# Mutating a minibinder against a glycosyl hydrolase family 98 putative carbohydrate-binding module

The target is the glycosyl hydrolase family 98 putative carbohydrate-binding module domain-containing protein from Actinomyces.

Target sequence: MKEDLYNVATTSKKKGIGARLRDSDGIEAELRLENRFHKLTFNAGQDNNSASSDLTLRVEIYKDGKSDQFVDILFNEIKPIEVDVTNVNALKIDLAPFNQNGNKYNGHASLTGVMFDMRLE

Starting minibinder sequence: GLKFPFPLAMLGLKKNGRYRIVLVPQSNPPRSEEEGARVEENLVRELRRIIREDPSQRESLLRQLERLKEEYPEGREMFERVIERVRRIQ

In silico complex, binder last:
């Protein structure tokens, strides 16, 4: 997991947090919100240097250990994600590669998932 | 005490048990020196928990704090205090 400049869809040199996903390894970000906020927003997408354009990036949100929502993001796509975090103590963001058939990808090709423009309110 | 740098919130991001400190813009900054001190104490408490669970992360977290200190000079004194406290965690 790495903060760097990424090229995502039509954007270039965007400061974000990137994670290389391969071999069924998911990456999770854990945020300690301590009930201080009501909304988390960010954009997510795939780095343009990902090894395969056929994979789907799934971003799944967990609130205090319970699955809340997920968003599937194609290669040339940027999706804004908005999460109501009112009364949330801990948030987990799980990034994982999926096949077009809807199953989790567990092969050797890698996908770099990127989160950027993250903001808490 | 010194104010925590506003308008930034501090979040711990974790990959495979390893933590990354990331600053995220916020619209609910601490409103007083007392609230700022509480945010600083909460940060140290989380860093203590991480390091006690996996002491090998101490050096990485210290390097991240040093980088943040250089990047955000308005928070320099707060980061210096946090760095000193992290070095003392058993």
């Amino acid at each position: 997991m790495k903060e760097d400049l990424y090229n995502v869809a039509t954007t270039s040199k965007k400061k974000g947090i990137g994670a290389r996903l391969r071999d069924s390894d998911g990456i999770e970000a854990e945020l300690r919100l301590e009930n201080r906020f009501h909304k988390l927003t960010f954009n997510a997408g795939q780095d343009n240097n990902s090894a395969s354009s056929d994979l789907t990036l799934r971003v799944e949100i967990y609130k205090d250990g319970k699955s809340d929502q997920f968003v599937d993001i194609l290669f040339n796509e940027i999706k804004p994600i908005e999460v109501d975090v009112t009364n949330v103590n801990a948030l987990k963001i799980d990034l994982a590669p999926f096949n077009q058939n809807g199953n989790k990808y567990n092969g050797h090709a890698s996908l770099t998932g990127v989160m950027f423009d993250m903001r808490l309110e | 005490g010194l104010k925590f740098p506003f308008p930034l919130a501090m979040l711990g991001l974790k990959k495979n048990g390893r933590y990354r400190i990331v600053l995220v813009p916020q619209s609910n900054p601490p409103r007083s020196e007392e609230e700022g001190a509480r945010v600083e104490e909460n940060l140290v408490r989380e860093l203590r928990r991480i390091i006690r669970e996996d002491p090998s992360q101490r050096e990485s977290l210290l390097r991240q704090l040093e980088r943040l200190k250089e990047e955000y000079p308005e928070g320099r004194e707060m980061f210096e205090r946090v760095i000193e406290r992290v070095r003392r965690i058993q």

None of these binders has been made or assayed, so every structure and binding effect is a prediction.

## Step 1: A9Q/G12L/R20L

With A9Q/G12L/R20L, predicted affinity increases greatly over the starting design. On the binder's first strand, A9 has no stable contact, whereas Q9 hydrogen-bonds to target R36 and packs against target F37 and L120. L12 gains a backbone hydrogen bond with target E30, perhaps because leucine holds a strand conformation better than glycine. On the second strand, L20 rests against target M1 and K2, where arginine only grazed M1. Binder R49 also gains a salt bridge to target E30. The contributions cannot be separated, and all three mutations carry forward into the parent, the best design so far.

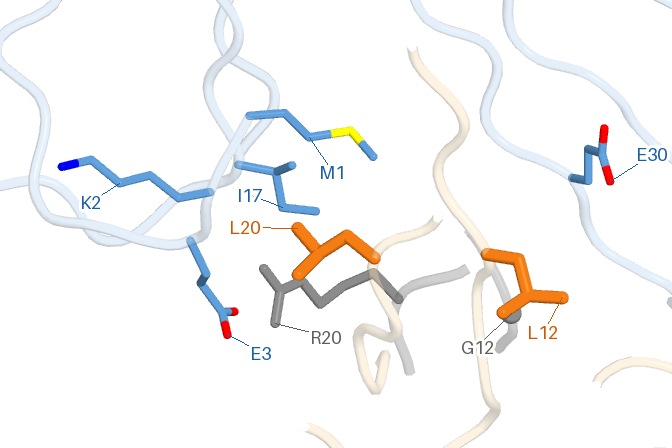
R20L and G12L near target M1, K2 and E30, with old side chains gray, new ones orange and target residues blue. Throughout, dashed lines are the polar contacts of just the one model drawn; some don't hold up in repeat predictions, and the text doesn't count them.

## Step 2: L12K/K14E/S27R

L12K/K14E/S27R is predicted to diminish binding severely, and the parent is kept. Binder L12, K14 and loop residue S27 form backbone hydrogen bonds with target E30, E28 and L120, respectively. The variant cannot be placed reliably, so any explanation is tentative, but E14 would bring a negative charge to an already acidic target strand.

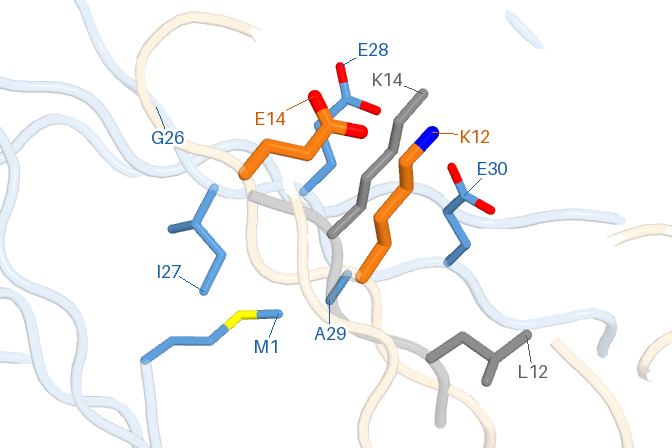
K14E and L12K overlaid on the parent's pose, beside target I27, E28 and E30.

## Step 3: Q9A/L13G/L20F

Predicted affinity decreases sharply with Q9A/L13G/L20F, which is discarded. A9 gives up the hydrogen bond to target R36. Binder L13 lies against target M1, I17, I27 and A29, a nonpolar patch that glycine has no side chain to cover. F20 keeps target M1 but loses K2. Uncovering the patch is a plausible cause, although all three positions lose contacts.

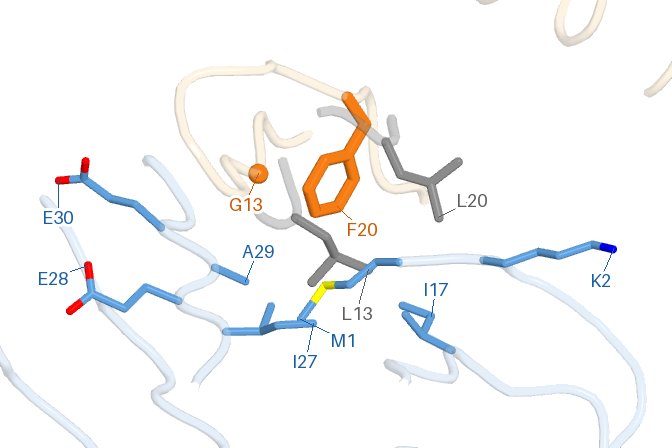
L13G and L20F with target M1, K2, I17, I27 and A29.

## Step 4: L12R/N42D/E46L

L12R/N42D/E46L brings a large decrease in predicted affinity and is not retained. In the parent's first helix, N42 hydrogen-bonds to target E34 and E46 forms a salt bridge with target R32. No dependable complex emerges for the variant. Aspartate may repel E34, and leucine cannot supply a charge to pair with R32.

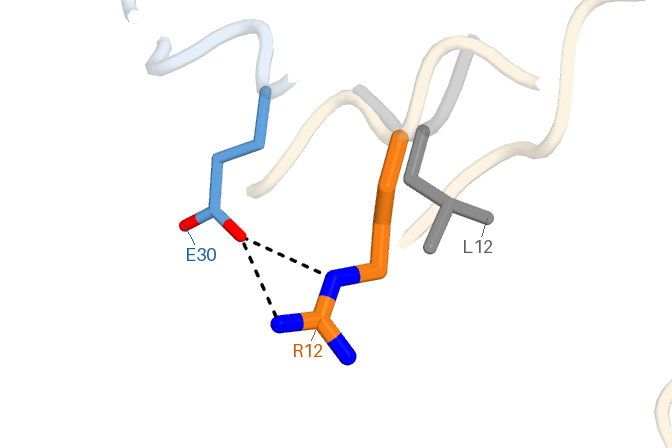
L12R beside target E30.

## Step 5: L11F/Q26E/N42H

L11F/Q26E/N42H is predicted to diminish binding, so the parent stands. F11 keeps target L31 and trades A29 for L33 and L120, while E26 turns a hydrogen bond with target R36 into a salt bridge. However, H42 loses the hydrogen bond to target E34, binder E46 parts from target R32, and binder N28 loses its bond to the backbone of target R36. These losses appear to outweigh the new contacts.

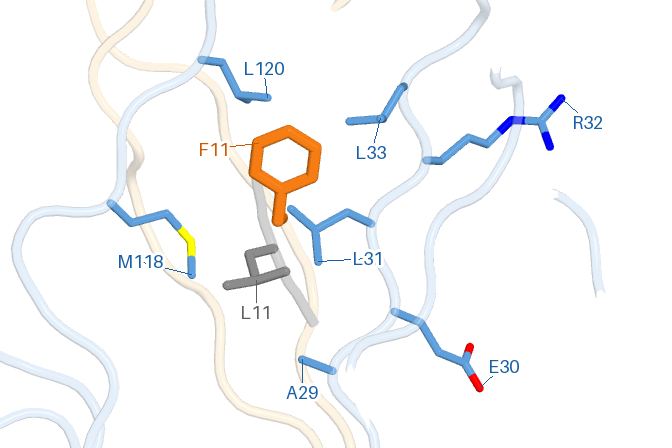
L11F among target A29, L31, L33 and L120.

## Step 6: Q9D/L11I/L12R

With Q9D/L11I/L12R, predicted affinity decreases steeply and the variant is dropped. All three mutations fall on the first strand, where the parent contacts target R36 through Q9, A29 and L31 through L11, and E30 through L12. The variant's binding mode is uncertain, but a charged D9 may sit poorly against nonpolar target F37 and L120.

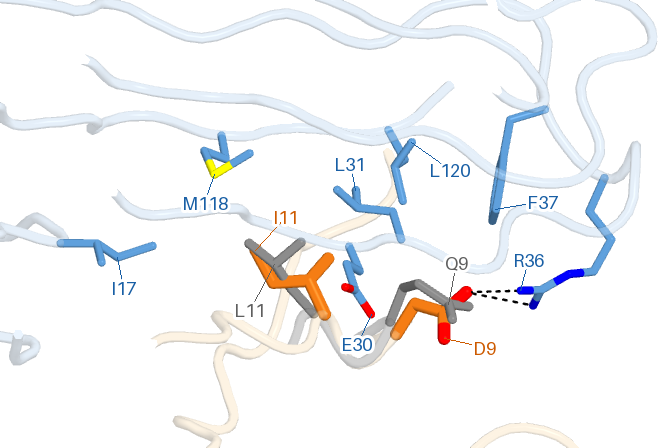
Q9D and L11I with target L31, R36, F37 and L120.

## Step 7: M10Y/V39I/N42V

M10Y/V39I/N42V is predicted to boost binding strongly and becomes the new parent. In the first helix, I39 packs against target R36, which the shorter valine hardly reached. V42 exchanges a hydrogen bond with target E34 for packing against both R32 and E34. On the first strand, Y10 only brushes target R32, where methionine had no stable contact. The gain may come from nonpolar side chains covering the carbon-rich stems of charged target residues, though no mutation is tested alone.

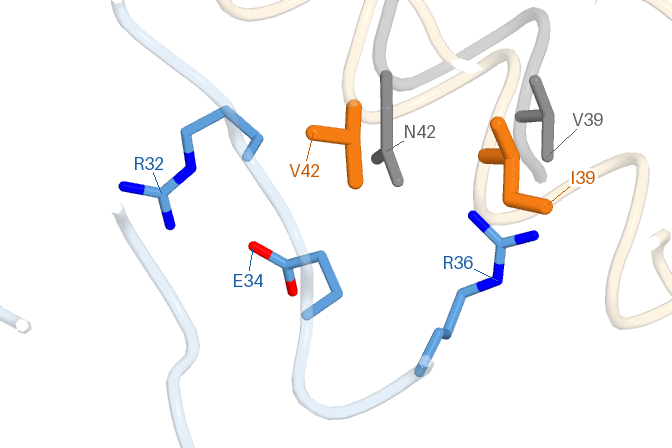
N42V and V39I with target R32, E34 and R36.

## Step 8: L12P/V24D/V42T

Relative to the new parent, L12P/V24D/V42T greatly decreases predicted affinity and is set aside. Without a trustworthy model of the variant, the reasons are inferred. Proline lacks the amide hydrogen that binder position 12 may need to pair with target E30. D24 puts a charge where valine met target M118, and T42 adds polarity where valine packed against target R32 and E34.

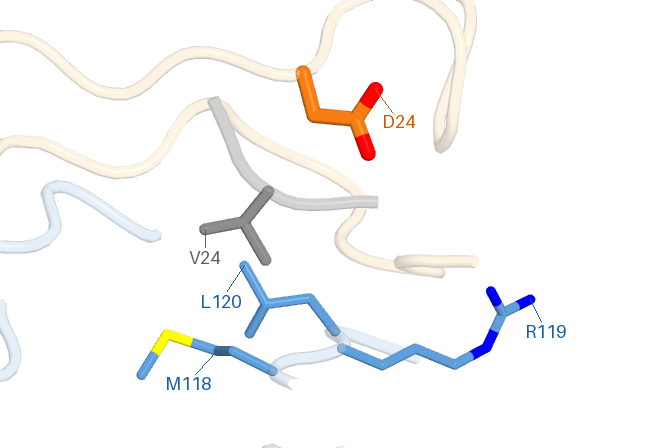
V24D overlaid on the parent's pose, near target M118, R119 and L120.

## Step 9: L11I/L13R/E46Q

Predicted affinity decreases markedly for L11I/L13R/E46Q, leaving the parent in place. Binder L11 normally contacts target L31, L13 covers target M1, I17 and A29, and E46 lies against target R32. The variant finds no convincing placement. Q46 could ease repulsion from target E30, but burying arginine in the nonpolar patch would probably cost more.

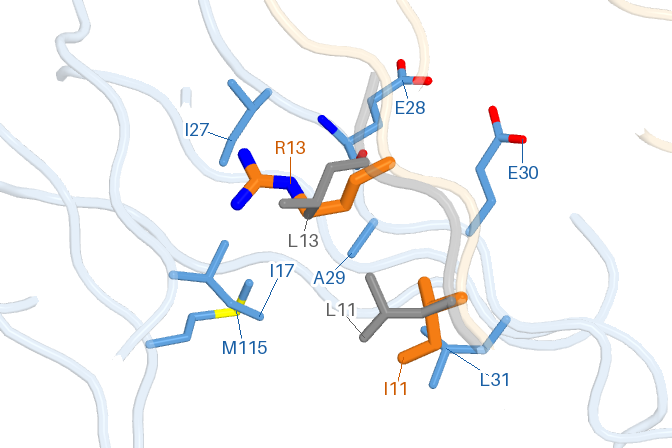
L13R and L11I overlaid on the parent's pose, with target I17, A29 and L31.

## Step 10: L11Y/L20T/V24E

L11Y/L20T/V24E is predicted to diminish binding substantially and is rejected. Y11 reaches target I17 and M118 as well as L31, and E24 still touches M118, but T20 loses most of leucine's contact with target M1 and K2. The binder loop also sheds backbone hydrogen bonds, from P25 and S27 to target L120 and from N28 to target R36. New salt bridges from binder R38 and R45 to target E34 apparently fail to compensate.

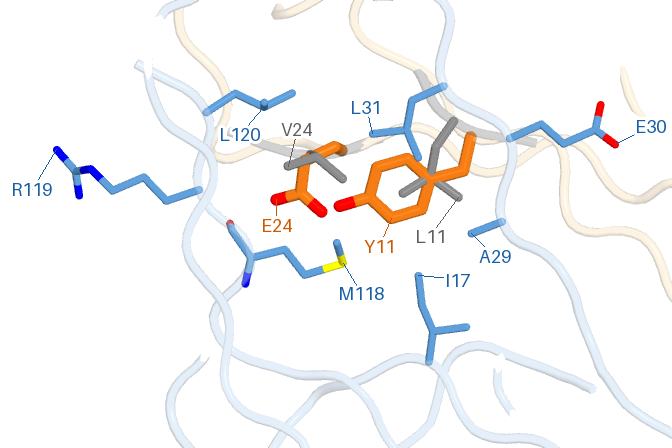
L11Y and V24E with target I17, L31, M118 and L120.

## Step 11: L11R/N16S/E46R

A large decrease in predicted affinity follows L11R/N16S/E46R, and the parent remains. The variant's position on the target is unresolved. R11 would put a charge at leucine's contact with target L31, and R46 would face a like charge in target R32. Binder loop residue N16 only skims target D25, so its replacement may matter less.

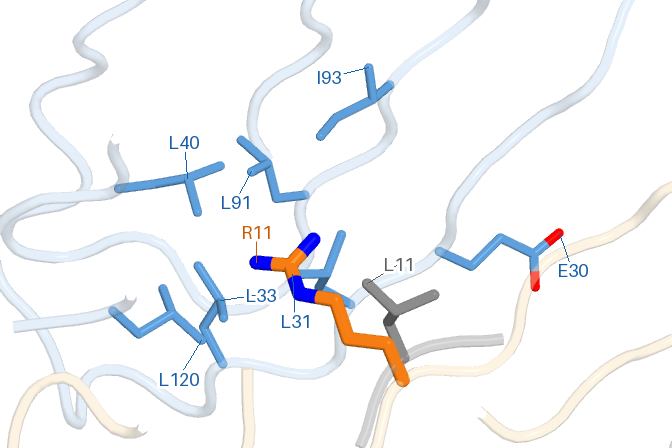
L11R overlaid on the parent's pose, among target L31, L33, L40 and L120.

## Step 12: L11E/L12P/I39R

L11E/L12P/I39R is predicted to diminish binding heavily and goes no further. No reliable complex is obtained, but each mutation could disturb a contact of the parent. E11 brings a charge to target L31, P12 threatens backbone pairing with target E30, and R39 may repel target R36, against which isoleucine rested.

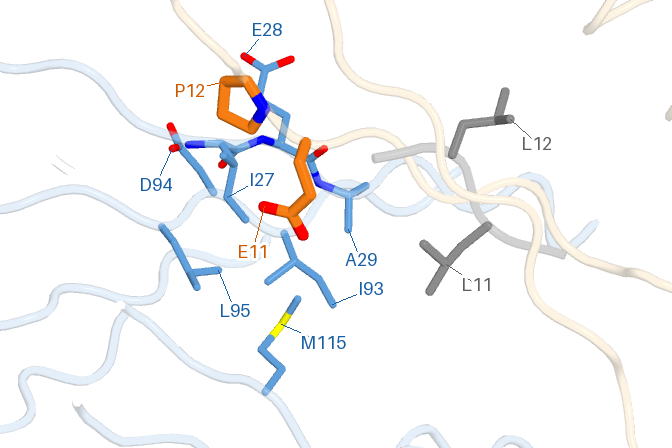
L11E and L12P overlaid on the parent's pose, with target I27, E28, A29 and I93.

## Step 13: L13G/I39K/E46L

For L13G/I39K/E46L, predicted affinity decreases sharply, so the parent is unchanged. Glycine again removes the side chain covering target M1, I17 and A29. K39 would set a positive charge beside target R36, and L46 removes a negative one beside target R32. These remain inferences, since the modelled arrangement is doubtful.

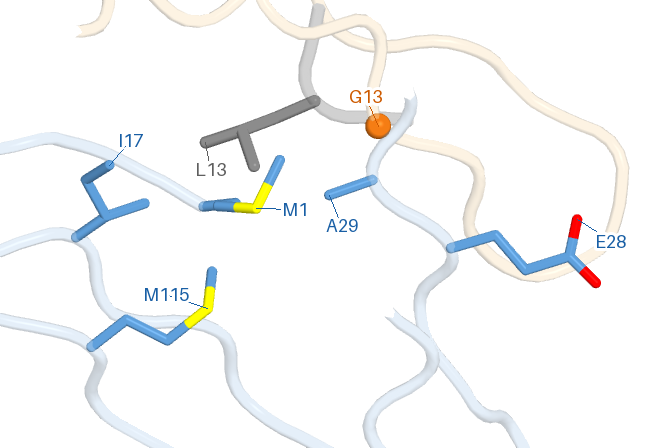
L13G with target M1, I17, A29 and M115.

## Step 14: R18E/V24A/P25K

R18E/V24A/P25K greatly decreases predicted affinity and is not adopted. In the parent, R18 lightly touches target M1, V24 meets target M118, and P25 forms a backbone hydrogen bond with target L120. The variant has no well-defined binding mode. Alanine may be too short to reach M118, and losing proline may loosen the loop.

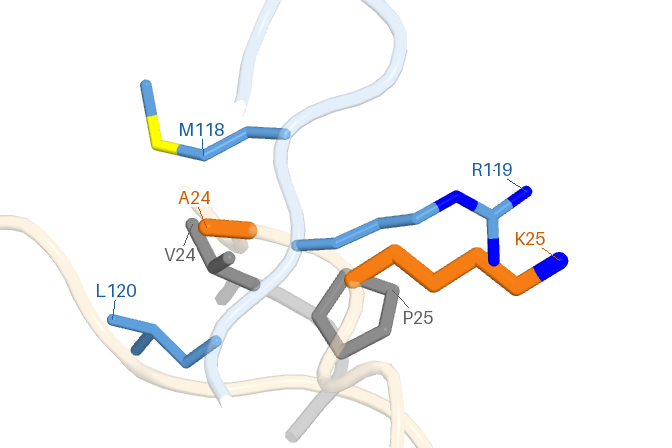
P25K and V24A beside target M118, R119 and L120.

## Step 15: L12Y/Y19V/L20I

L12Y/Y19V/L20I is predicted to diminish binding by a wide margin and is discarded. Y12 preserves the backbone bond to target E30 and adds packing there. On the second strand, however, V19 loses tyrosine's faint contacts with target M1 and E30, while I20 leaves target K2 and only grazes M1. Binder N28 also lets go of target R36 and F37. Position 20 may need leucine's shape as well as its hydrophobicity.

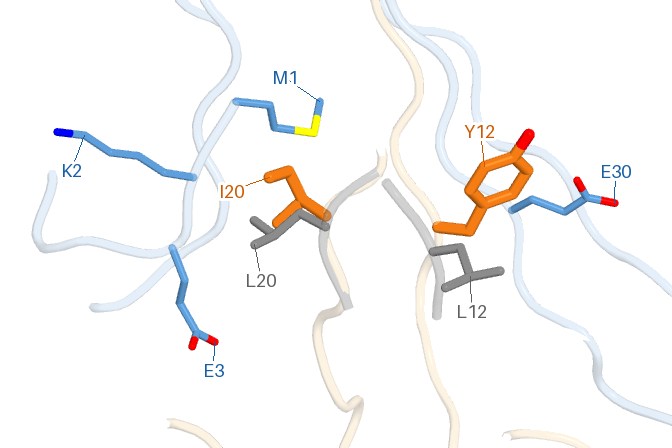
L12Y and L20I with target M1, K2, E3 and E30.

## Step 16: L11Y/L12R/V42M

Predicted affinity decreases steeply with L11Y/L12R/V42M, and the parent is retained. Larger side chains replace those at target L31 (binder L11), E30 (binder L12), and R32 and E34 (binder V42). Crowding is possible, but the modelled complex is too uncertain for its contacts to explain the result.

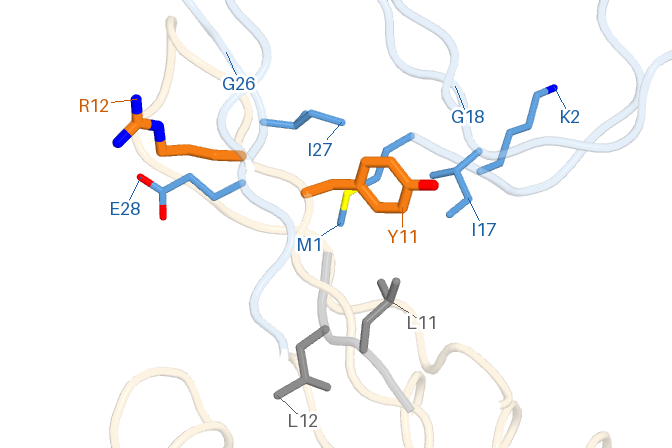
L11Y and L12R overlaid on the parent's pose, near target M1, I17, I27 and E28.

## Step 17: Q9L/L13F/V42H

Q9L/L13F/V42H is predicted to diminish binding severely and is not kept. F13 retains leucine's contacts and extends to target I27, M115 and M118. L9 stays against target F37 and L120 but loses the hydrogen bond to R36, and H42 replaces packing against target R32 and E34 with a glancing touch on E34. Broader contact at one position evidently does not guarantee a better interface.

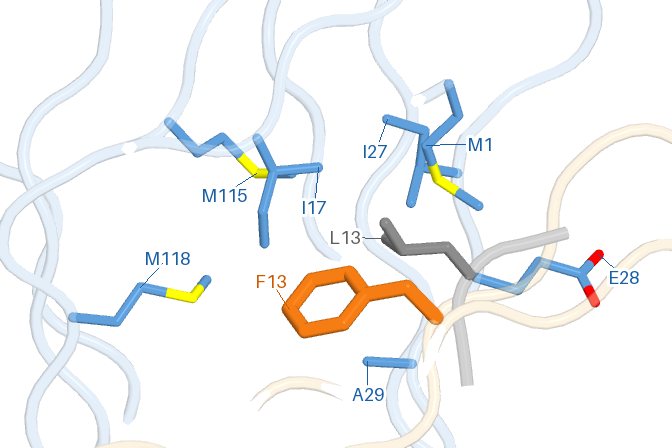
L13F among target M1, I17, I27, A29, M115 and M118.

## The design carrying A9Q/M10Y/G12L/R20L/V39I/N42V

The best design overall combines the mutations of steps 1 and 7. Its predicted affinity is far above that of the starting design, and its interface is modelled with confidence.

Final sequence: GLKFPFPLQYLLLKKNGRYLIVLVPQSNPPRSEEEGARIEEVLVRELRRIIREDPSQRESLLRQLERLKEEYPEGREMFERVIERVRRIQ

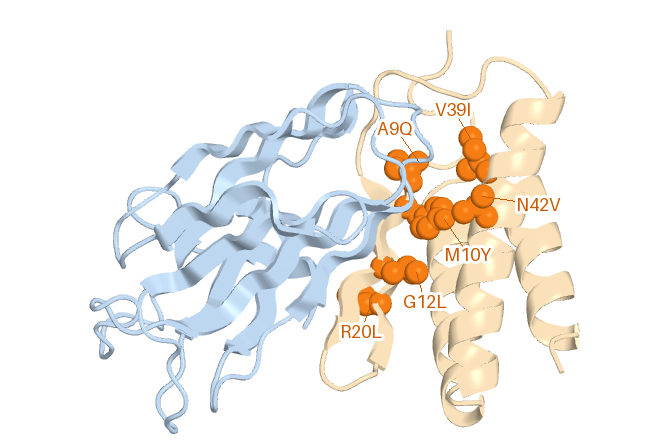
The whole final complex, with the target pale blue, the binder pale orange and side chains that differ from the start as orange spheres.

## What this target wants from a binder

Because mutations always come in groups, preferences at single positions are inferred. The predictions favor a first strand whose backbone pairs with target E30 and E28 through binder positions 12 and 14, with leucine at 12. They also favor medium-sized aliphatic side chains on both strands: L11 against target L31, L13 against target M1, I17 and A29, L20 against target M1 and K2, V22 against target E3 and I17, and V24 against target M118.

Glutamine suits binder position 9, where it both packs against target F37 and L120 and hydrogen-bonds to target R36. The favored loop holds target L120 through the backbones of P25 and S27, and target R36 and F37 through Q26 and N28. On the first helix, branched nonpolar I39 and V42 cover target R36, R32 and E34, while binder E35 and R49 form salt bridges with target R36 and E30, respectively.

The predictions disfavor variants with charges at binder positions 9, 11 to 13, 24 or 39, proline at 12, glycine at 13, histidine at 42, or a replacement for E46. Variants with aromatic residues at 11, 12, 13 or 20 also fare worse, even when the ring adds contacts. The favored binder keeps its strands, loop and helix engaged together.